Q: The target is the DNA primase/polymerase bifunctional N-terminal domain-containing protein from an unclassified Streptomyces, possibly just one domain of it: MIESTAETAMQWLASAAPDPRACRQQWEDNPFTTVLLPAGLRWDVLLVPGRLGYAVFDLLERRSGAPGPVLADIAGARIGVFVPPGSTEHWPRDVSWTAGLDTWIWVPCPGRAAREAHWLVPPDGNGTLNDPDVVEEVLLEATTPTASPCA

The starting binder is a nanobody, numbered sequentially along its chain: QVQLQESGGGLVQAGGSLRLSCAASGTSGLVIMKGWYRQAPGKERELVAGIYSDGSIKYADSVKGRFTISRDNAKNTVYLQMNSLKPEDTAVYYCAVLLPIPEDPNVARLYWGQGTQVTVSS

Here is the predicted structure of the unmutated complex.
């Protein structure tokens, strides 16, 4: 496969950086590392820790069928769900929090895994993000106790 | 608690020079980046120059060759030498530092000074 969705995804992610060319160059020079990128401009990141984060991801895949970008932040032991900027400002902060304006997160190159982080669902390069209404429903379901487990 | 104090701004004729300084305090631990942003009226704030923890330096394309960022570790101070100034360089210049946050060291936050006005007359 010569054509690469990973290249368009890399360009889209790098467009959030203060110097997009330097960001792309950093990944080209060090393809198995992360780059620190600002949230709050093109996307916010909902950070959901531990087992709750993976439960949220599993539900999101089932509900969405084609979810937007989802990051496994191995170093932070959590899942990052990419959402539109400002879309989660009013959400309760007791189970998760959103990285937004003035907050920066480590982001791996699309199509590559870093020790610190990798993509569960990489960006598509077209600016697709997770639907905040679906993410909210999934988060609520994942945090709600049930009378009996379902496998 | 992070405090940043800029100085050195002012009015200068085109072709002239200014040197900005930023004294930092409350920056315990690793500073990922320290540098300068600017914001002209009606425009978004943009990175001008930054020094990263690995020693690398980045400049905006519009200032390369004219501006030089440097630091004095003994004084915990970062400088921006601005030469060959143009009216387009008129903006509020903000010192900024990027630090891991205490509650979550795998996330970083950008902290800002109050800004110093630079006005370049034609």
């Amino acid at each position: 496969m010569i054509e690469s969705t990973a290249e368009t995804a890399m360009q889209w992610l790098a467009s959030a950086a203060p110097d997009p060319r330097a960001c792309r160059q950093q990944w080209e020079d060090n393809p198995f590392t992360t780059v620190l990128l600002p949230a709050g401009l093109r996307w916010d990141v909902l950070l959901v820790p531990g087992r709750l984060g993976y439960a949220v991801f599993d539900l999101l895949e089932r509900r969405s069928g084609a979810p937007g970008p989802v990051l496994a932040d191995i170093a932070g032991a959590r899942i990052g769900v990419f959402v539109p900027p400002g879309s989660t400002e009013h959400w309760p902060r007791d189970v998760s929090w959103t990285a937004g304006l003035d907050t920066w997160i480590w982001v791996p190159c699309p199509g590559r895994a870093a020790r610190e982080a990798h993509w569960l669902v990489p960006p598509d390069g077209n600016g697709t993000l997770n639907d905040p209404d679906v993410v909210e429903e999934v988060l609520l379901e994942a945090t709600t106790p049930t009378a009996s487990p379902c496998a | 608690q992070v405090q940043l104090q800029e100085s050195g701004g002012g009015l200068v004729q085109a072709g002239g020079s200014l040197r900005l300084s930023c004294a930092a305090s409350g920056t315990s631990g690793l500073v990922i980046m320290k540098g300068w942003y600017r914001q002209a009226p009606g425009k978004e704030r943009e990175l001008v120059a930054g020094i990263y923890s690995d020693g690398s330096i980045k400049y905006a394309d519009s200032v390369k060759g004219r501006f030089t960022i440097s630091r004095d570790n003994a004084k915990n101070t970062v400088y921006l030498q601005m030469n060959s100034l143009k009216p387009e360089d008129t903006a509020v210049y903000y010192c900024a530092v990027l630090l891991p946050i205490p509650e979550d060291p795998n996330v970083a936050r950008l902290y800002w000074g109050q800004g110093t006005q630079v006005t370049v007359s034609s």

Where do they meet?

A: The nanobody's CDR3 loop runs along a target strand bearing Trp104, reaching nearby Leu36, Arg78, Trp97 and Asp102, while its framework touches target Pro18. All structures and outcomes here are computed with a model rather than measured.

Q: What happens with glutamate in place of the nanobody's Leu98 and methionine in place of its Asp104?

A: The mutant is predicted to weaken binding greatly. Originally, Leu98 in CDR3 rests against target Leu36 and Trp104, and Asp104 forms a salt bridge with target Arg78. The mutant cannot be placed reliably, but putting charge on a hydrophobic patch and removing an ion pair could both hurt.

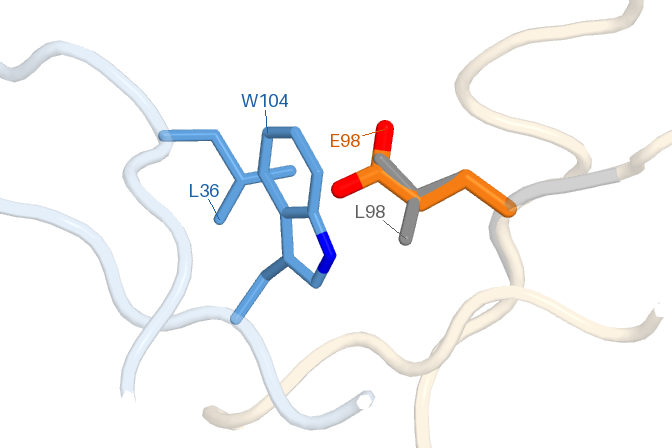
Glutamate in place of Leu98, overlaid on the earlier pose, with the old side chain gray, the new one orange and target Leu36 and Trp104 blue. Only one of the repeated predictions is pictured each time, with dashes for its possible hydrogen bonds; the discussion ignores those that don't recur across predictions.

Q: And leucine in place of Tyr59, with aspartate in place of Leu98?

A: This is computed to be highly unfavorable, and its position is uncertain. Tyr59 in CDR2 has no consistent target contact to lose, so suspicion falls on the carboxylate replacing a hydrophobic side chain.

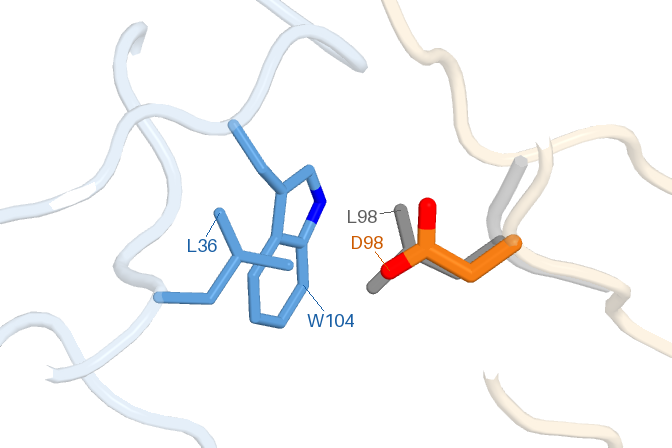
Aspartate in place of Leu98, overlaid on the earlier pose, near target Leu36 and Trp104.

Q: What about valine in place of Leu98 and tyrosine in place of Asp104?

A: It is far less likely to bind, by the model, which settles on no dependable arrangement. Valine may be too short for leucine's job, and tyrosine cannot form the salt bridge.

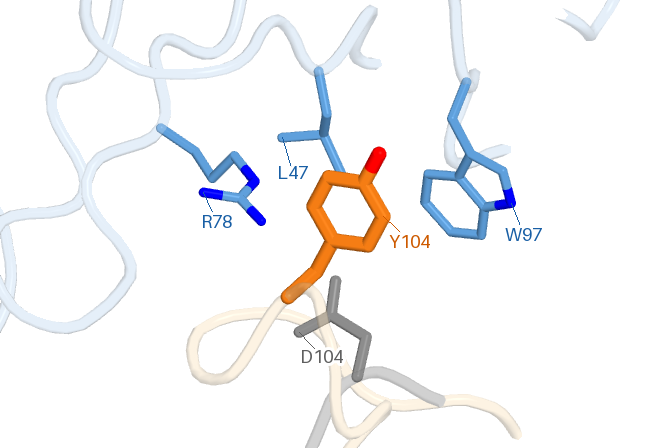
Tyrosine in place of Asp104, with target Leu47, Arg78 and Trp97.

Q: How do proline in place of Val107 and tyrosine in place of Arg109 fare?

A: They are predicted to be very damaging. In the starting CDR3, Val107 lies against target Trp97, and Arg109 grazes target Asp102 and Thr103. The new geometry is unclear, though proline might distort the backbone that pairs with the target strand.

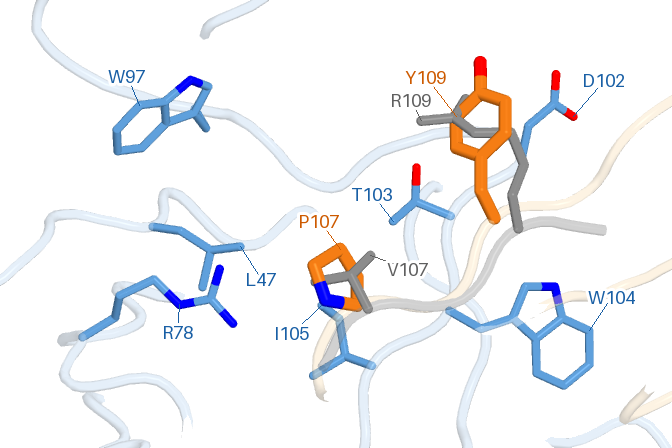
Proline in place of Val107 and tyrosine in place of Arg109, near target Trp97, Asp102 and Thr103.

Q: And isoleucine in place of Leu98, with valine in place of Arg109?

A: Binding is predicted to weaken sharply, again without a trustworthy placement. Isoleucine is as hydrophobic as leucine but branches earlier, so shape may matter, although losing the arginine could also be responsible.

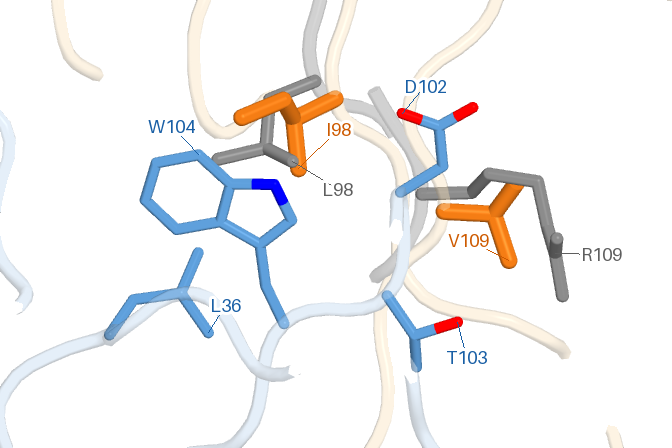
Isoleucine in place of Leu98 and valine in place of Arg109, with target Leu36, Asp102, Thr103 and Trp104.

Q: What of tryptophan in place of Tyr52 and phenylalanine in place of Lys58?

A: The pair is predicted to strengthen binding greatly, and becomes the best design so far. In CDR2, Tyr52 has no lasting contact and Lys58 only brushes target Ala22. Now Trp52 meets target Trp104 and Phe58 lies against target Asp19, plausibly burying more surface. In CDR3, Pro105 gains contact with target Gly76, and Asn106 pairs backbones with target Trp106.

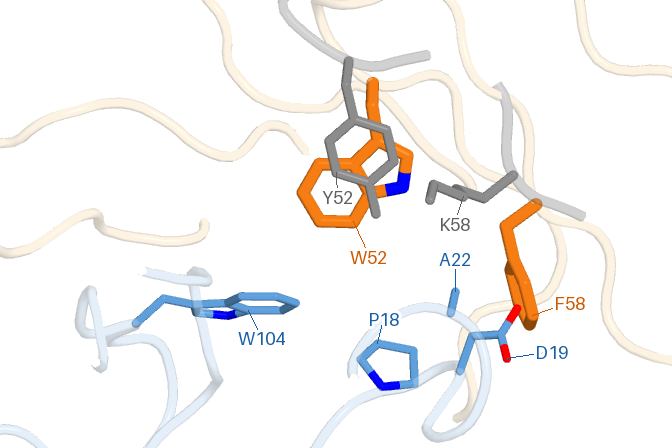
Tryptophan in place of Tyr52 and phenylalanine in place of Lys58, with target Pro18, Asp19, Ala22 and Trp104.

Q: With those kept, what about threonine in place of Leu98 and glutamate in place of Asp104?

A: That is computed to be strongly unfavorable. Glu104 retains the salt bridge and adds contact with target Trp97, but Thr98 loses target Trp104 and hardly reaches target Leu36. The smaller, more polar threonine is the likelier cause.

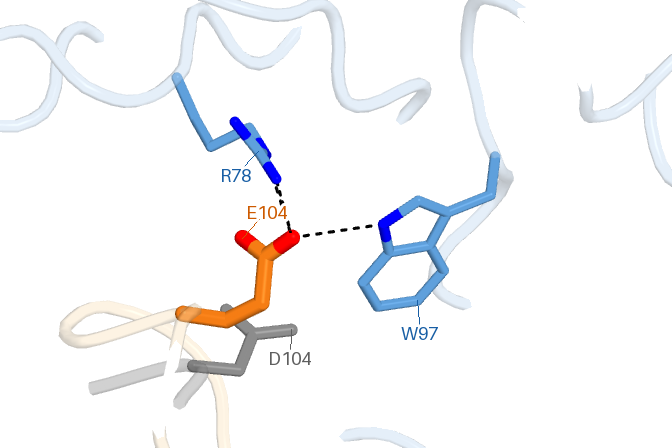
Glutamate in place of Asp104, with target Arg78 and Trp97.

Q: And arginine in place of Ser56, with glutamine in place of Asn106?

A: This mutant is more likely to bind, by the model, and takes over as the best design so far. Arg56 in CDR2 just reaches target Gln26, where serine had no stable contact. Gln106 rests on target Ala75, giving up asparagine's hydrogen bonds to target Asp73 and Trp106, and Pro105 leaves target Gly76. These contacts do not explain the gain.

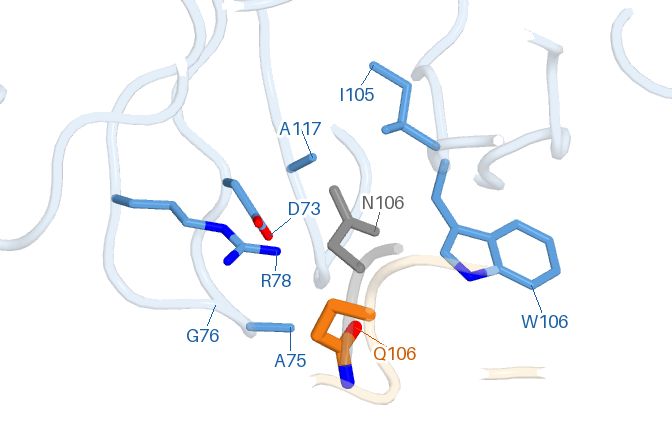
Glutamine in place of Asn106, near target Asp73, Ala75 and Trp106.

Q: Building on that, what do leucine in place of Met33 and leucine in place of Val107 do?

A: They are predicted to be advantageous, so both join the best design so far. Leu33 in CDR1 skims target Trp104, unlike methionine. Leu107 keeps valine's contacts with target Trp97 and Ile105 and adds target Leu47 and Thr103, suggesting a better-filled hydrophobic pocket. Gln106 gains contact with target Asp73 and backbone pairing with target Trp106, while Arg109 settles against target Asp102.

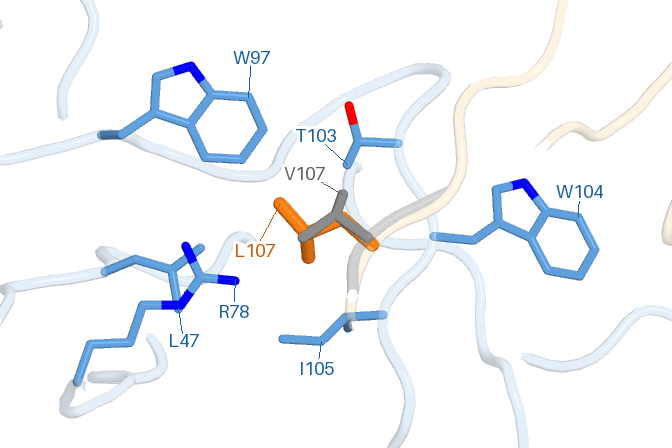
Leucine in place of Val107, among target Leu47, Trp97, Thr103 and Ile105.

Q: What about phenylalanine in place of Leu33 and threonine in place of Arg56?

A: The combination is predicted to weaken binding. The light touches on target Trp104 and Gln26 vanish. In CDR3, Gln106 loses target Asp73 and its backbone pairing, and Ala108 loses target Leu36, so the cost may be indirect.

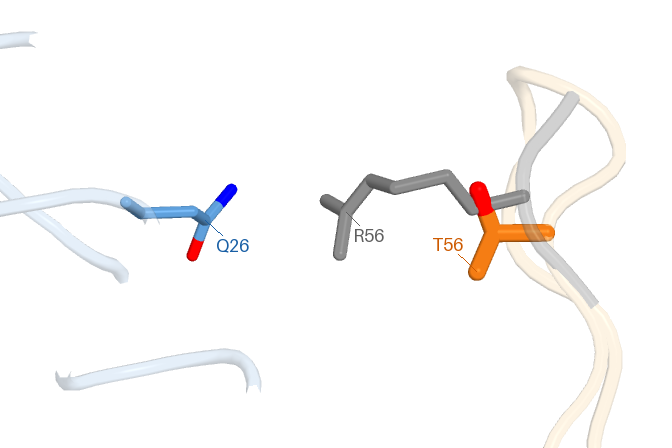
Threonine in place of Arg56, with target Gln26.

Q: And isoleucine in place of Phe58, with leucine in place of Ala108?

A: This is computed to be unfavorable. Ile58 keeps target Asp19 but loses target Pro18, which the phenyl ring covers. Leu108, like alanine, touches target Leu36 and pairs backbones with target Trp104. However, the nanobody's Ile32 and Trp52 lose their hold on those residues, perhaps through crowding. Arg56 gains a hydrogen bond to target Gln26, apparently not enough to compensate.

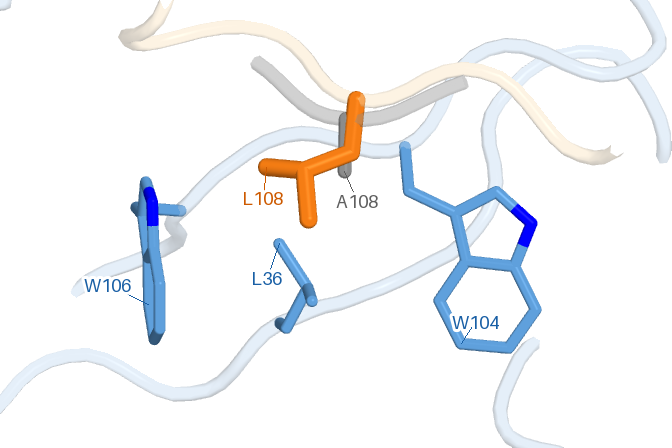
Leucine in place of Ala108, with target Leu36, Trp104 and Trp106.

Q: How about lysine in place of Leu98 and methionine in place of Gln106?

A: The model rates this far less likely to bind and cannot position it with confidence. Gln106's contacts with target Asp73, Ala75 and Trp106 are at stake, and a positive charge probably suits Leu98's hydrophobic patch no better than a negative one.

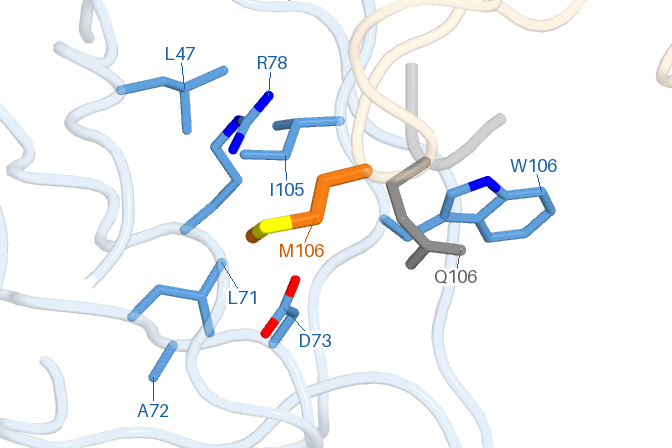
Methionine in place of Gln106, near target Asp73, Ile105 and Trp106.

Q: And proline in place of Leu33, with tyrosine in place of Leu107?

A: These substitutions are predicted to be severely damaging. Pro33 loses target Trp104, and neighboring Ile32 loses target Leu36. Tyr107 stays in the pocket and hydrogen-bonds to target Asp73, but loses target Thr103, while Gln106's backbone pairing is disturbed. Proline may bend CDR1, or the ring may fit poorly.

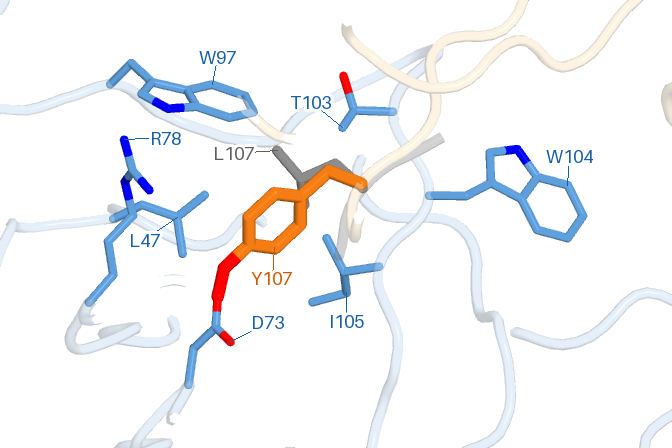
Tyrosine in place of Leu107, near target Leu47, Asp73, Trp97 and Ile105.

Q: What about isoleucine in place of Leu30 and leucine in place of Gln106?

A: Both together are predicted to be tolerated, with little change, and are not carried forward. Position 30 in CDR1 makes no regular contact either way. Leu106 trades target Ala75 for target Ile105 and Trp106 while preserving the backbone pairing, so an amide seems dispensable here.

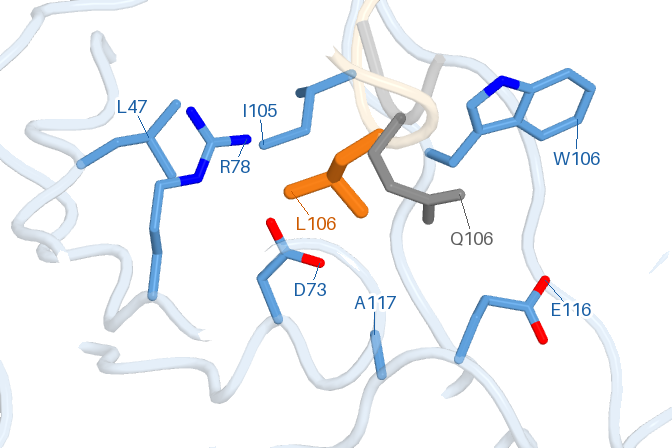
Leucine in place of Gln106, near target Asp73, Ile105 and Trp106.

Q: And threonine in place of Ala108, with aspartate in place of Leu110?

A: Predicted binding weakens substantially. Thr108 keeps alanine's contacts. Asp110 retains leucine's backbone bond to target Asp102 and adds a hydrogen bond to target Trp104, but brings negative charges together, which probably repel. Trp52's contact and Gln106's backbone pairing also disappear.

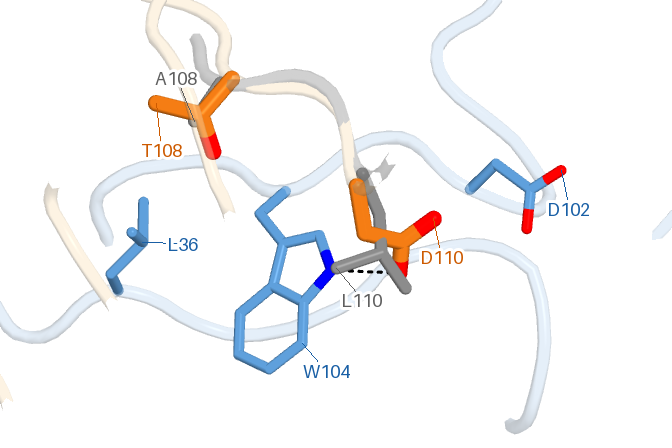
Threonine in place of Ala108 and aspartate in place of Leu110, with target Leu36, Asp102 and Trp104.

Q: What of glutamate in place of Asp104 and serine in place of Ala108?

A: The mutant is computed to be about neutral, and is not adopted. Glu104, like aspartate, bridges to target Arg78 while sitting near negatively charged target Asp73. Ser108 loses target Leu36 but keeps its backbone bond, suggesting that these conservative substitutions preserve what matters most.

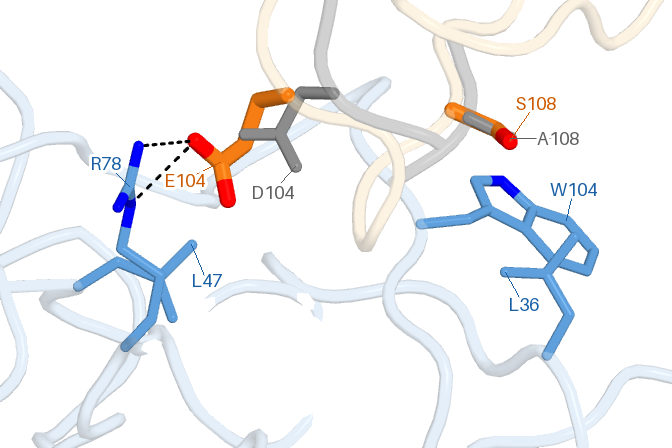
Glutamate in place of Asp104 and serine in place of Ala108, with target Leu36, Arg78 and Trp104.

Q: Which design is best overall?

A: The one carrying Leu33, Trp52, Arg56, Phe58, Gln106 and Leu107. It has a confidently modelled interface and is predicted to bind far better than the start: QVQLQESGGGLVQAGGSLRLSCAASGTSGLVILKGWYRQAPGKERELVAGIWSDGRIFYADSVKGRFTISRDNAKNTVYLQMNSLKPEDTAVYYCAVLLPIPEDPQLARLYWGQGTQVTVSS

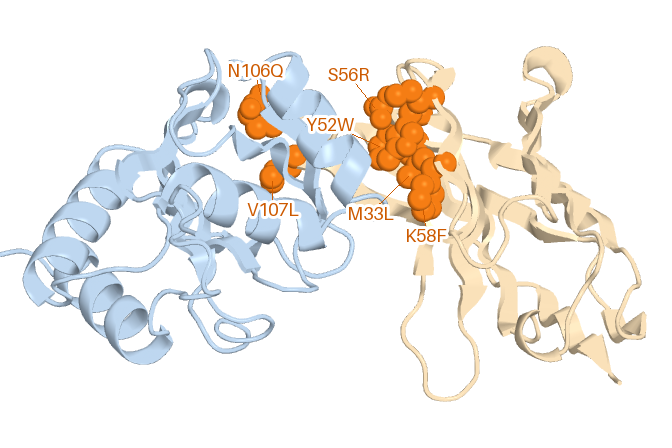
The final complex, with the target pale blue, the binder pale orange and side chains that differ from the start as orange spheres.

Q: What does this target want from a binder?

A: The predictions favor a CDR3 whose backbone pairs with target Asp102, Trp104 and Trp106, supported by hydrophobic side chains. On the binder, that means Leu98 against target Leu36 and Trp104, Leu107 in the pocket by target Trp97, and aromatic Trp52 and Phe58 against target Trp104 and Pro18. Binder position 104 suits an acid facing target Arg78, 106 accepts glutamine or leucine, and 108 seems best kept small.

They disfavor replacing Leu98, adding negative charge at 110, proline or an aromatic ring at 33 or 107, and a smaller side chain at 58. Because substitutions come in pairs, each individual preference remains an inference.